# Sequence changes in a minibinder against bacterial peptide deformylase

The binder covered a surface of peptide deformylase comprising a largely hydrophobic pocket, an acidic strand, neighboring loops and a lysine-rich helix near the C terminus.

Target sequence: MNDLELIIYPHPVLRRKSEEVKKMDEVKDILNRMWEVMYTYKGIGLAAPQVGINKRVMIMDVEDKKICLINPYIIEKEGEVTEEEGCLSLPNIFISVPRAQEIVVEGWDAEGKKVKLKMVDLMARVVQHEVDHLEGVLIIDYASPSQRIKLEKILKTRREK

Starting binder, 63 residues in three helices and their loops: RPFIFFAYLEYMAEHPDEAIAEQREVLRQSGLSEEDQAEMLEDFKGIVERQVARRAARLARRQ

Predicted structure:
Amino acid sequence: MNDLELIIYPHPVLRRKSEEVKKMDEVKDILNRMWEVMYTYKGIGLAAPQVGINKRVMIMDVEDKKICLINPYIIEKEGEVTEEEGCLSLPNIFISVPRAQEIVVEGWDAEGKKVKLKMVDLMARVVQHEVDHLEGVLIIDYASPSQRIKLEKILKTRREK
Amino acid sequence: RPFIFFAYLEYMAEHPDEAIAEQREVLRQSGLSEEDQAEMLEDFKGIVERQVARRAARLARRQ
């Protein structure tokens, strides 16, 4: 499947908990597609559900630091910073989201090597955002109920255009 | 023109007037009341101002 389509809210795949990758030969085509989609839409992070794939795979390119994480799990969190986030799957909305300032994430790289990475600031924020996708959590979940009603109207209009 | 995760926040900082004009049009087309449009546009302007300030601070530290 080589379709470059980006999945847009409220598509149900965005709400599923992503399945772990069991065999590394599954990921080559997934990663190629994810990198292509992310750069096409000029993102700095992407999770596999955003391309319709229910697998625990994420990528990021923050300030030319390109990272792929397979089966990522955040094992440590420290601090808290609230900043605005956007999302490719939620066009035209921006939400203040509290995230840990520092994290330690474990997972596997594209070659199947186990990795353990300490990340701070923007890198930490992007990882937490993409791991949320793998849990079926979206930034709109952080909006108040009244704000969410207004944001849903924006999202409906963009979807219908 | 799809919006880009986190990269649109940098676009806001580099092109704040264009970002505001684009968001005003998005809100105008949304079906929100004029009062809600104005409120959300003011919220958006605050986001843009913060991104401008964050970018300026980053650039000053790299000097």

Initially, binder Phe5 and Phe6 lay in the pocket around target Ile44, Val126 and His129. The binder's third helix met target Glu84 on the strand, Phe94 in a loop and Lys150 on the helix. All structures and binding outcomes were predicted by computer, and none was measured. Each design was made from, and compared with, the best one so far, called the parent sequence.

## 1. P2L, F3H, Q29D

The binder changes P2L, F3H and Q29D were predicted to be tolerated, leaving the parent sequence in place. Leu2 still lay against target Tyr41 and also reached Arg158, while His3 hydrogen-bonded to target Asn92 and the Asp29 backbone to target Thr157. These added contacts brought no net advantage.

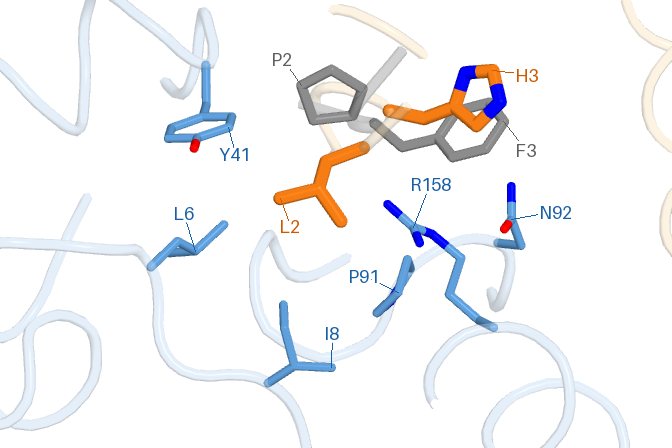
P2L and F3H near target Tyr41, Asn92 and Arg158, with old side chains gray, new ones orange and target residues blue. Each close-up shows one of several predicted models, with close polar atoms joined by dashes; a bond that most other predictions lack is treated as absent in the text.

## 2. F5V, Q51F

With F5V and Q51F, the design ranked about level and was not kept. Val5 gave up the pocket contacts of Phe5, and Phe51 lost the hydrogen bond to target Glu84. The binder shifted, and new contacts, including a salt bridge from Arg54 to target Glu63, may have compensated.

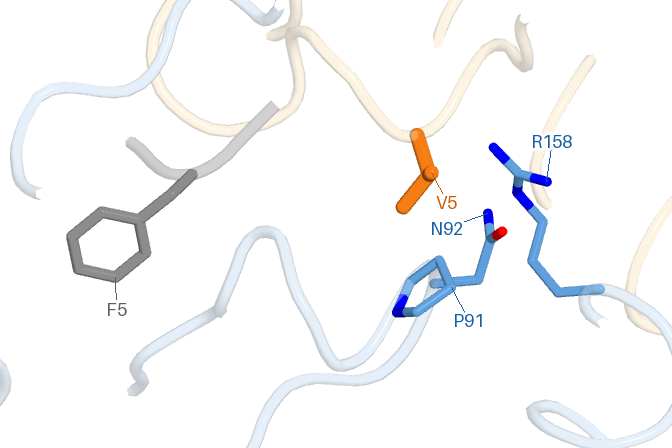
F5V near target Pro91, Asn92 and Arg158, with the old binder superimposed on the new pose.

## 3. F6L, V26E

The design carrying F6L and V26E ranked lower and could not be placed reliably on the target. Phe6, in the first helix, had rested against target Ile44, Arg125 and Val126, and Val26, in the second, against target Asn92. Either poorer pocket filling or the new charge could have been responsible.

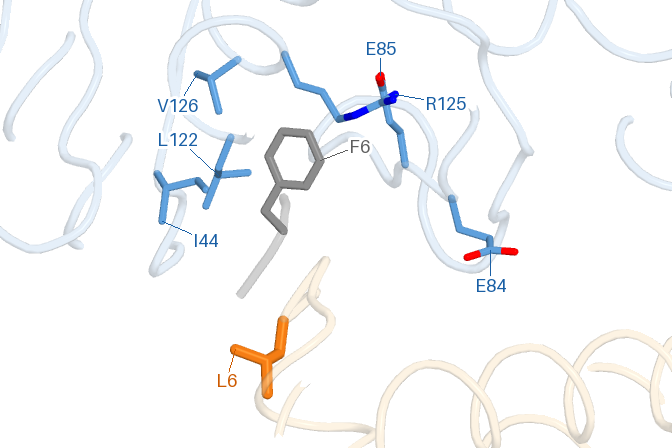
F6L, superimposed on the earlier pose, near target Ile44, Arg125 and Val126.

## 4. F5Y, D36S, R54A

Together, F5Y, D36S and R54A were predicted to be damaging, and no dependable arrangement emerged. They added a hydroxyl to a ring in the pocket and removed the third helix's salt bridges from Asp36 to target Lys150 and from Arg54 to target Glu84. Their effects could not be separated.

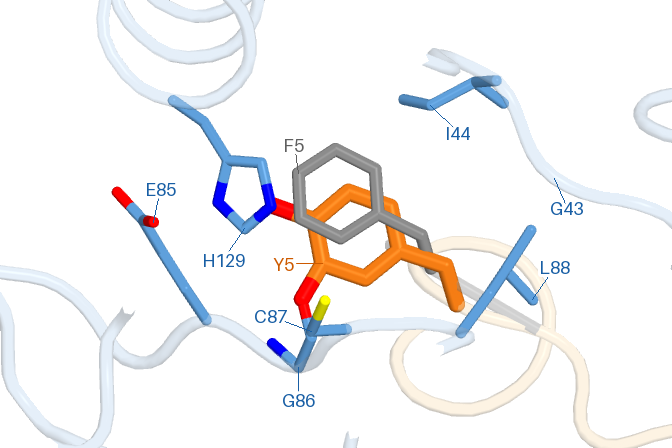
F5Y near target Ile44, Gly86 and His129.

## 5. F3N, R54H

F3N and R54H left the ranking essentially unchanged and were not retained. Like Phe3, Asn3 only grazed the target. His54 lost the salt bridge to target Glu84, suggesting that this pairing was dispensable here.

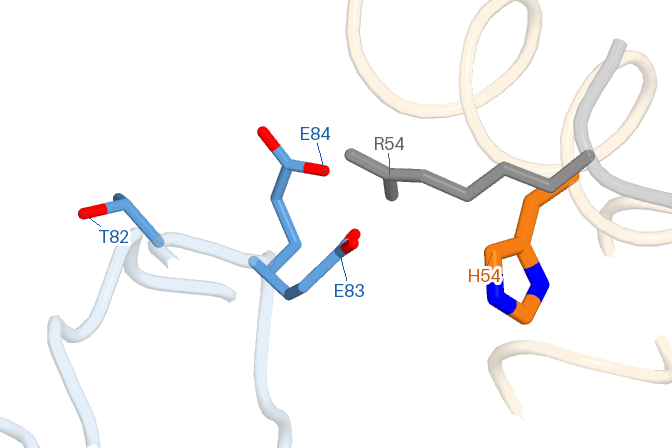
R54H beside target Thr82, Glu83 and Glu84.

## 6. F3E, Y8G

The design with F3E and Y8G ranked higher and became the parent sequence. Phe3 had brushed target Leu88 and Tyr8 had leaned on target Phe94, but neither replacement held a lasting contact. Binder Gln23 gained a hydrogen bond to target Asn92, although the contacts did not clearly explain the improvement.

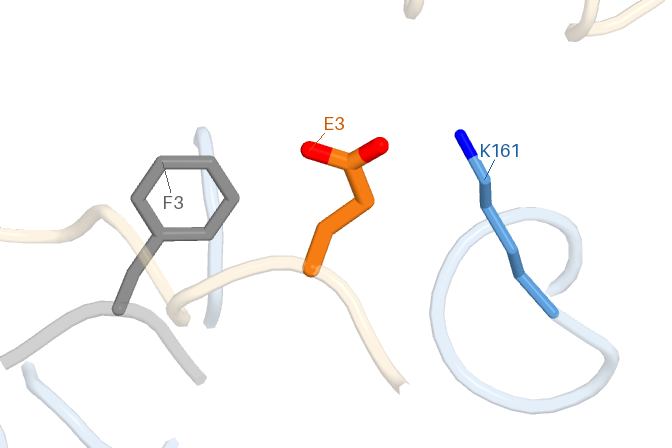
F3E with target Lys161, the old binder overlaid on the new pose.

## 7. I4P, A7G, G8Y

I4P, A7G and G8Y were predicted to be tolerated, with no gain, and were not carried forward. Where the old residues had made no stable contact, Pro4 met target Pro91 and Asn92, Gly7 skimmed target Lys42, and Tyr8 returned to target Phe94. Losing the new Gln23 hydrogen bond may have offset these additions.

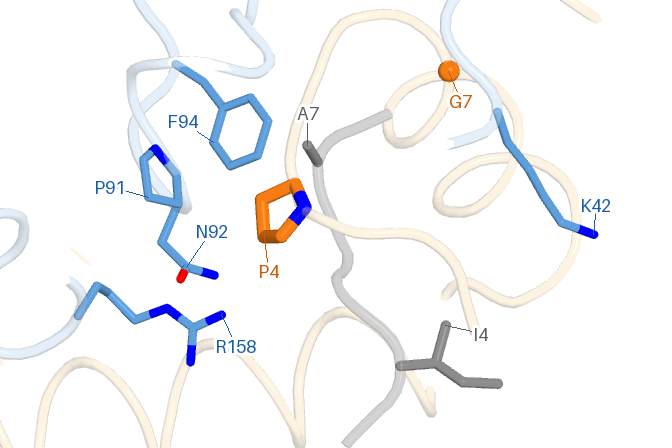
I4P and A7G near target Lys42, Pro91 and Asn92, with the old binder overlaid on the new pose.

## 8. E3Q, R54E

Introducing E3Q and R54E gave a design that ranked lower. Position 3 remained unengaged, whereas Glu54 put a negative charge beside target Glu83, against which Arg54 had lain. Since histidine had been tolerated here, repulsion was a likelier cause than the loss of arginine itself.

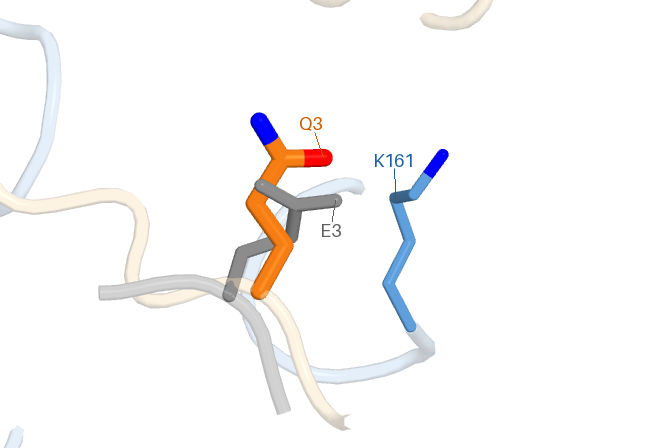
E3Q shown with target Lys161.

## 9. I4P, F5G, G8Y

The combination of I4P, F5G and G8Y ranked far higher and became the parent sequence. Pro4 lay against target Asn92, their backbones hydrogen-bonded, and Tyr8 regained target Phe94. Phe5, which in the parent had rested on target Leu88, gave way to a glycine that made only glancing contact. Meanwhile, Phe6 reached target Gly86 and His129, and Glu3 met target Tyr41.

Design 7 had shared I4P and G8Y without benefit, which pointed to F5G, although that design also carried A7G. A small, flexible residue at position 5 plausibly let Phe6 settle more fully into the pocket.

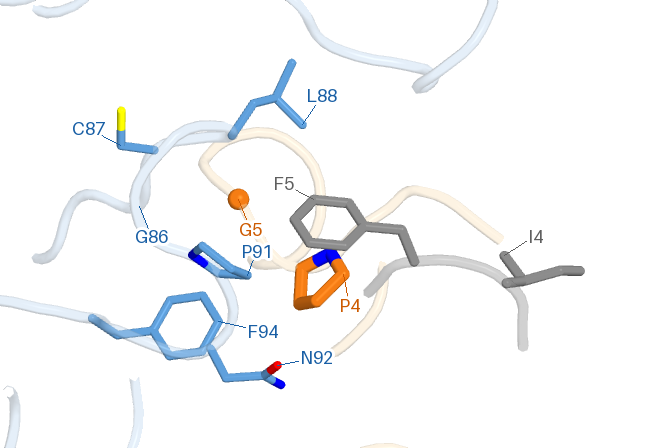
F5G and I4P near target Gly86, Leu88 and Asn92, with the old binder superimposed on the new pose.

## 10. L9Y, F44E

L9Y and F44E were predicted to be severely damaging, leaving the binder's position uncertain. Leu9 had fitted against target Glu84, Glu85 and Phe94, and Phe44 had met that same ring from the third helix. Tyrosine may have been too bulky, while glutamate brought charge into a hydrophobic cluster.

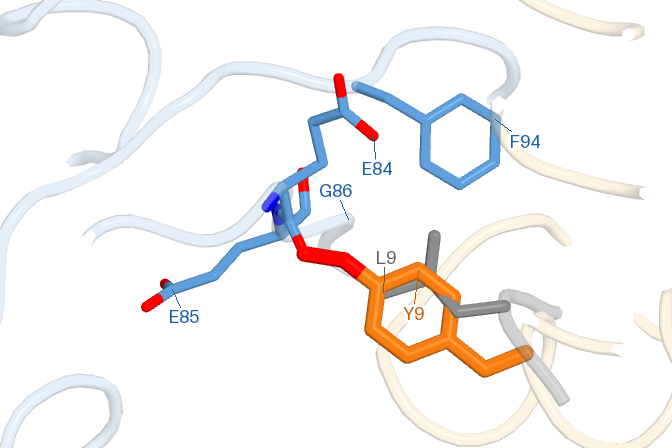
L9Y beside target Glu84, Glu85 and Phe94.

## 11. E3D, F6R

With E3D and F6R, the design ranked far lower. Position 3 moved from target Tyr41 to Pro91 and Asn92, while binder Pro4 and Gln23 lost hydrogen bonds to that asparagine. Arg6 retained only target Ile44, suggesting that a flexible, charged chain was a poor substitute for the ring.

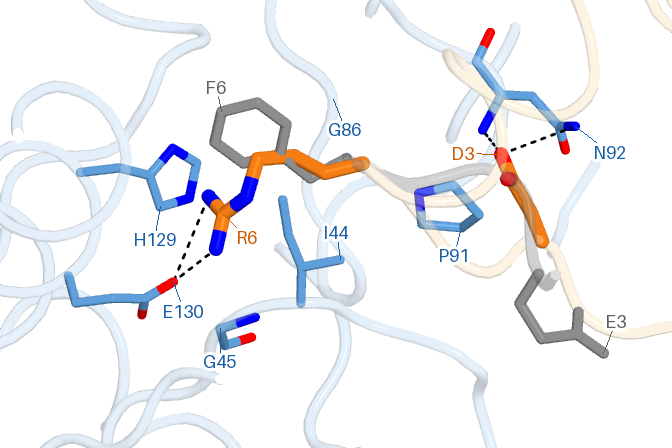
F6R and E3D near target Ile44, Pro91, Asn92 and His129.

## 12. F6A, L9N, V26S

F6A, L9N and V26S together ranked far below the parent sequence. Ala6 lost the pocket, and the binder shifted. Asn9 hydrogen-bonded to the backbone of target Glu84 and Ser26 to target Asn92, but these polar contacts apparently could not replace the packing of the larger nonpolar residues.

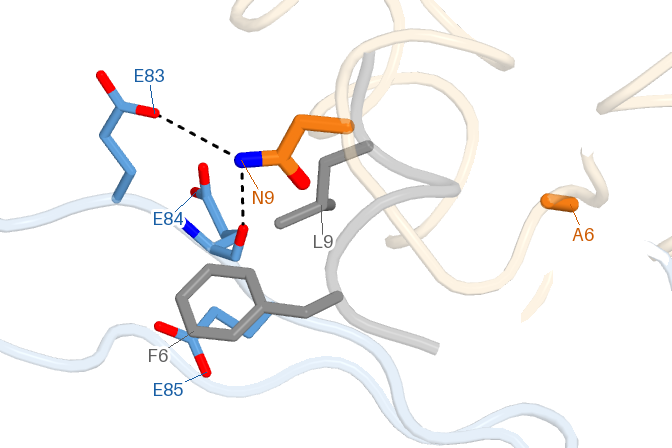
F6A and L9N near target Glu83, Glu84 and Glu85, with the old binder overlaid on the new pose.

## 13. L32E, F44W, R54K

The changes L32E, F44W and R54K were predicted to be highly damaging. Glu32, in the loop before the third helix, kept target Lys153 but lost Lys150. Trp44 touched target Asn92 as well as Phe94, and Lys54 lacked arginine's salt bridges to target Glu83 and Glu84. Binder Pro4, Phe6 and Leu9 also lost contacts, so the disturbance seemed widespread, with no single change identifiable as its cause.

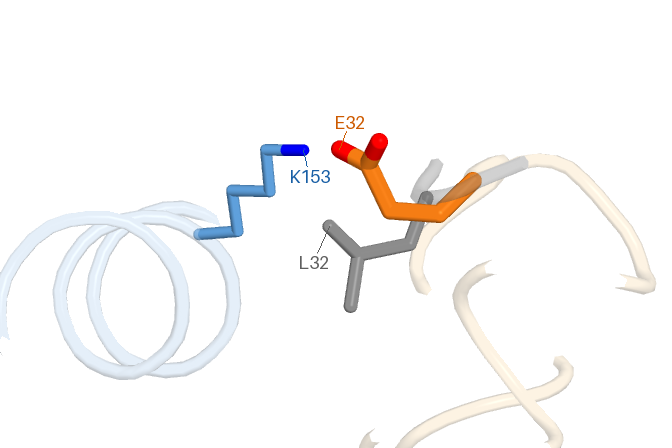
L32E beside target Lys153, with the old binder superimposed on the new pose.

## 14. Y8V, I47E, R50N

The design bearing Y8V, I47E and R50N ranked much lower and had no reliable placement. Tyr8 had contacted target Phe94, while Ile47 and Arg50 had lain against target Glu84, the arginine forming a salt bridge. Adding an acid there while removing a positive charge probably caused repulsion, and the lost ring may have contributed.

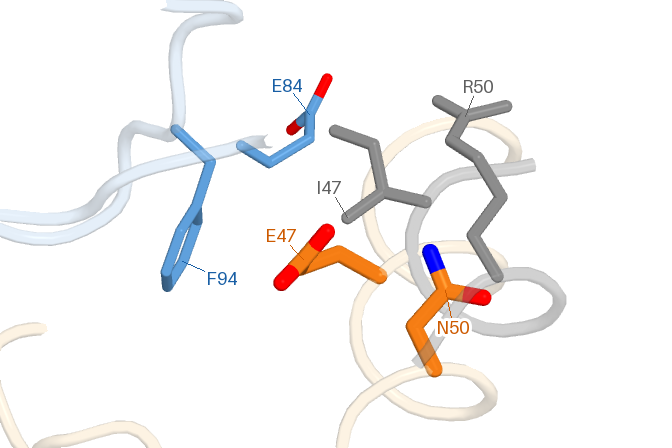
I47E and R50N near target Glu84 and Phe94.

## 15. E3R, F6Y, R62M

E3R, F6Y and R62M were predicted to be damaging. Arg3 stayed against target Tyr41 without the backbone hydrogen bond, and Met62 lost a marginal contact with target Glu63. Tyr6 reached target Leu122 but left Arg125, Val126 and His129, perhaps because its hydroxyl forced the ring to move.

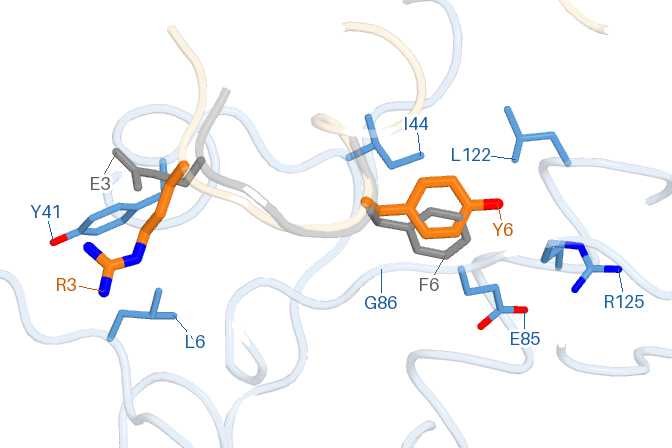
F6Y and E3R near target Tyr41, Ile44, Gly86 and Leu122.

## 16. P4V, G5A

After P4V and G5A, the design ranked far lower. Val4 left target Asn92 for Tyr41, Lys42 and Leu88. Ala5 pressed against target Gly86 and Cys87, while Phe6 lost its contact with that glycine. The binder's loop may have needed rigid proline followed by flexible glycine to hold its shape.

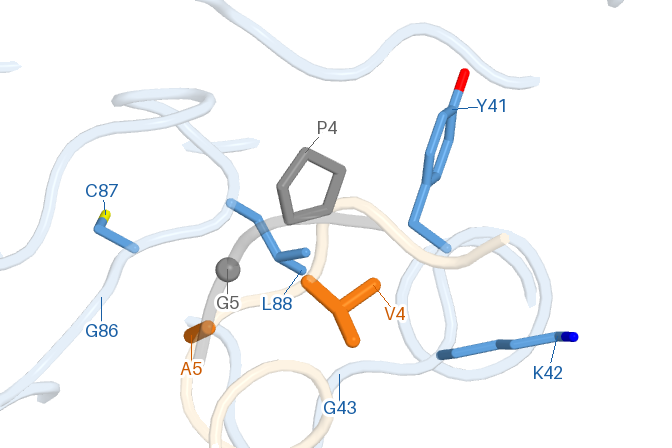
P4V and G5A near target Tyr41, Lys42, Gly86 and Cys87, with the old binder overlaid on the new pose.

## 17. R1W, F6L, S30K

R1W, F6L and S30K were predicted to be strongly damaging. Trp1 lost a faint contact with target Lys42, and Lys30 hydrogen-bonded to the backbone of target Ile154, against which serine had rested. Leu6 kept target Ile44, Glu85 and Val126 but not Gly86, Arg125 or His129, consistent with an underfilled pocket.

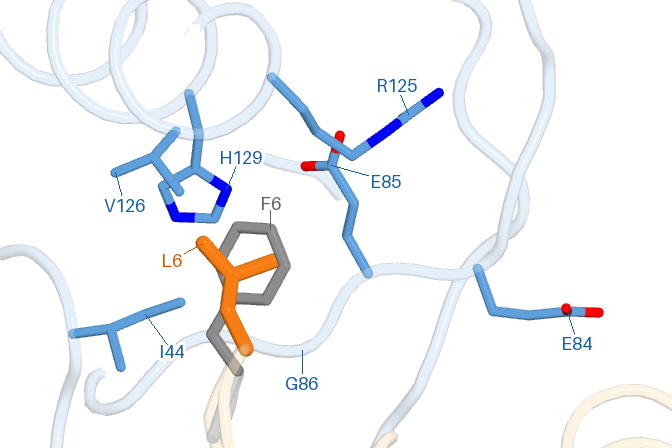
F6L among target Ile44, Glu85, Val126 and His129.

## What the predictions favored

Design 9 was the best overall and ranked far higher than the start. It carried F3E, I4P and F5G, with Tyr8 restored.

Final sequence: RPEPGFAYLEYMAEHPDEAIAEQREVLRQSGLSEEDQAEMLEDFKGIVERQVARRAARLARRQ

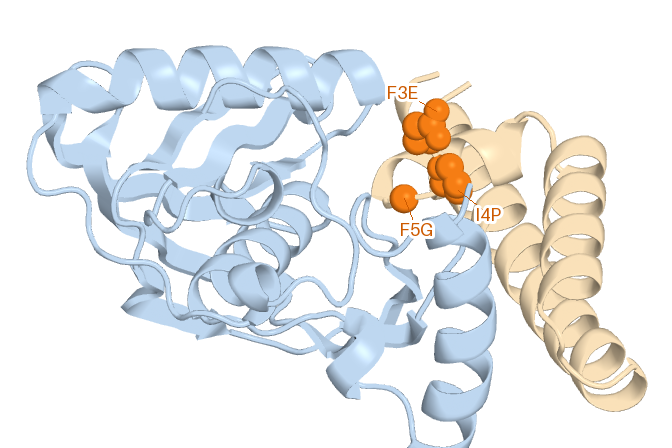
The final complex, with the target pale blue, the binder pale orange and side chains that differ from the start as orange spheres.

The predictions favored phenylalanine at binder position 6, in the pocket formed by target Ile44, Glu85, Gly86, Arg125, Val126 and His129. Every design with leucine, alanine, arginine or tyrosine there ranked lower, although each carried other changes. In the preceding loop, they favored Glu3 and Pro4 bonded through their backbones to target Tyr41 and Asn92, followed by glycine at position 5.

Elsewhere, the preferred binder set aromatic or aliphatic side chains at positions 8, 9, 12 and 44 around target Phe94. Nonpolar Leu27, Leu32 and Met40 lay along the target's lysine-rich helix, with Asp36 and Glu39 paired to target Lys150, while Ile47, Arg50, Gln51 and Arg54 faced the target's acidic strand. With the caution that no change was tested alone, the predictions argued against acids at binder positions 32, 44, 47 and 54, against replacing the Pro4–Gly5 pair, and against trading hydrophobic packing for polar contacts.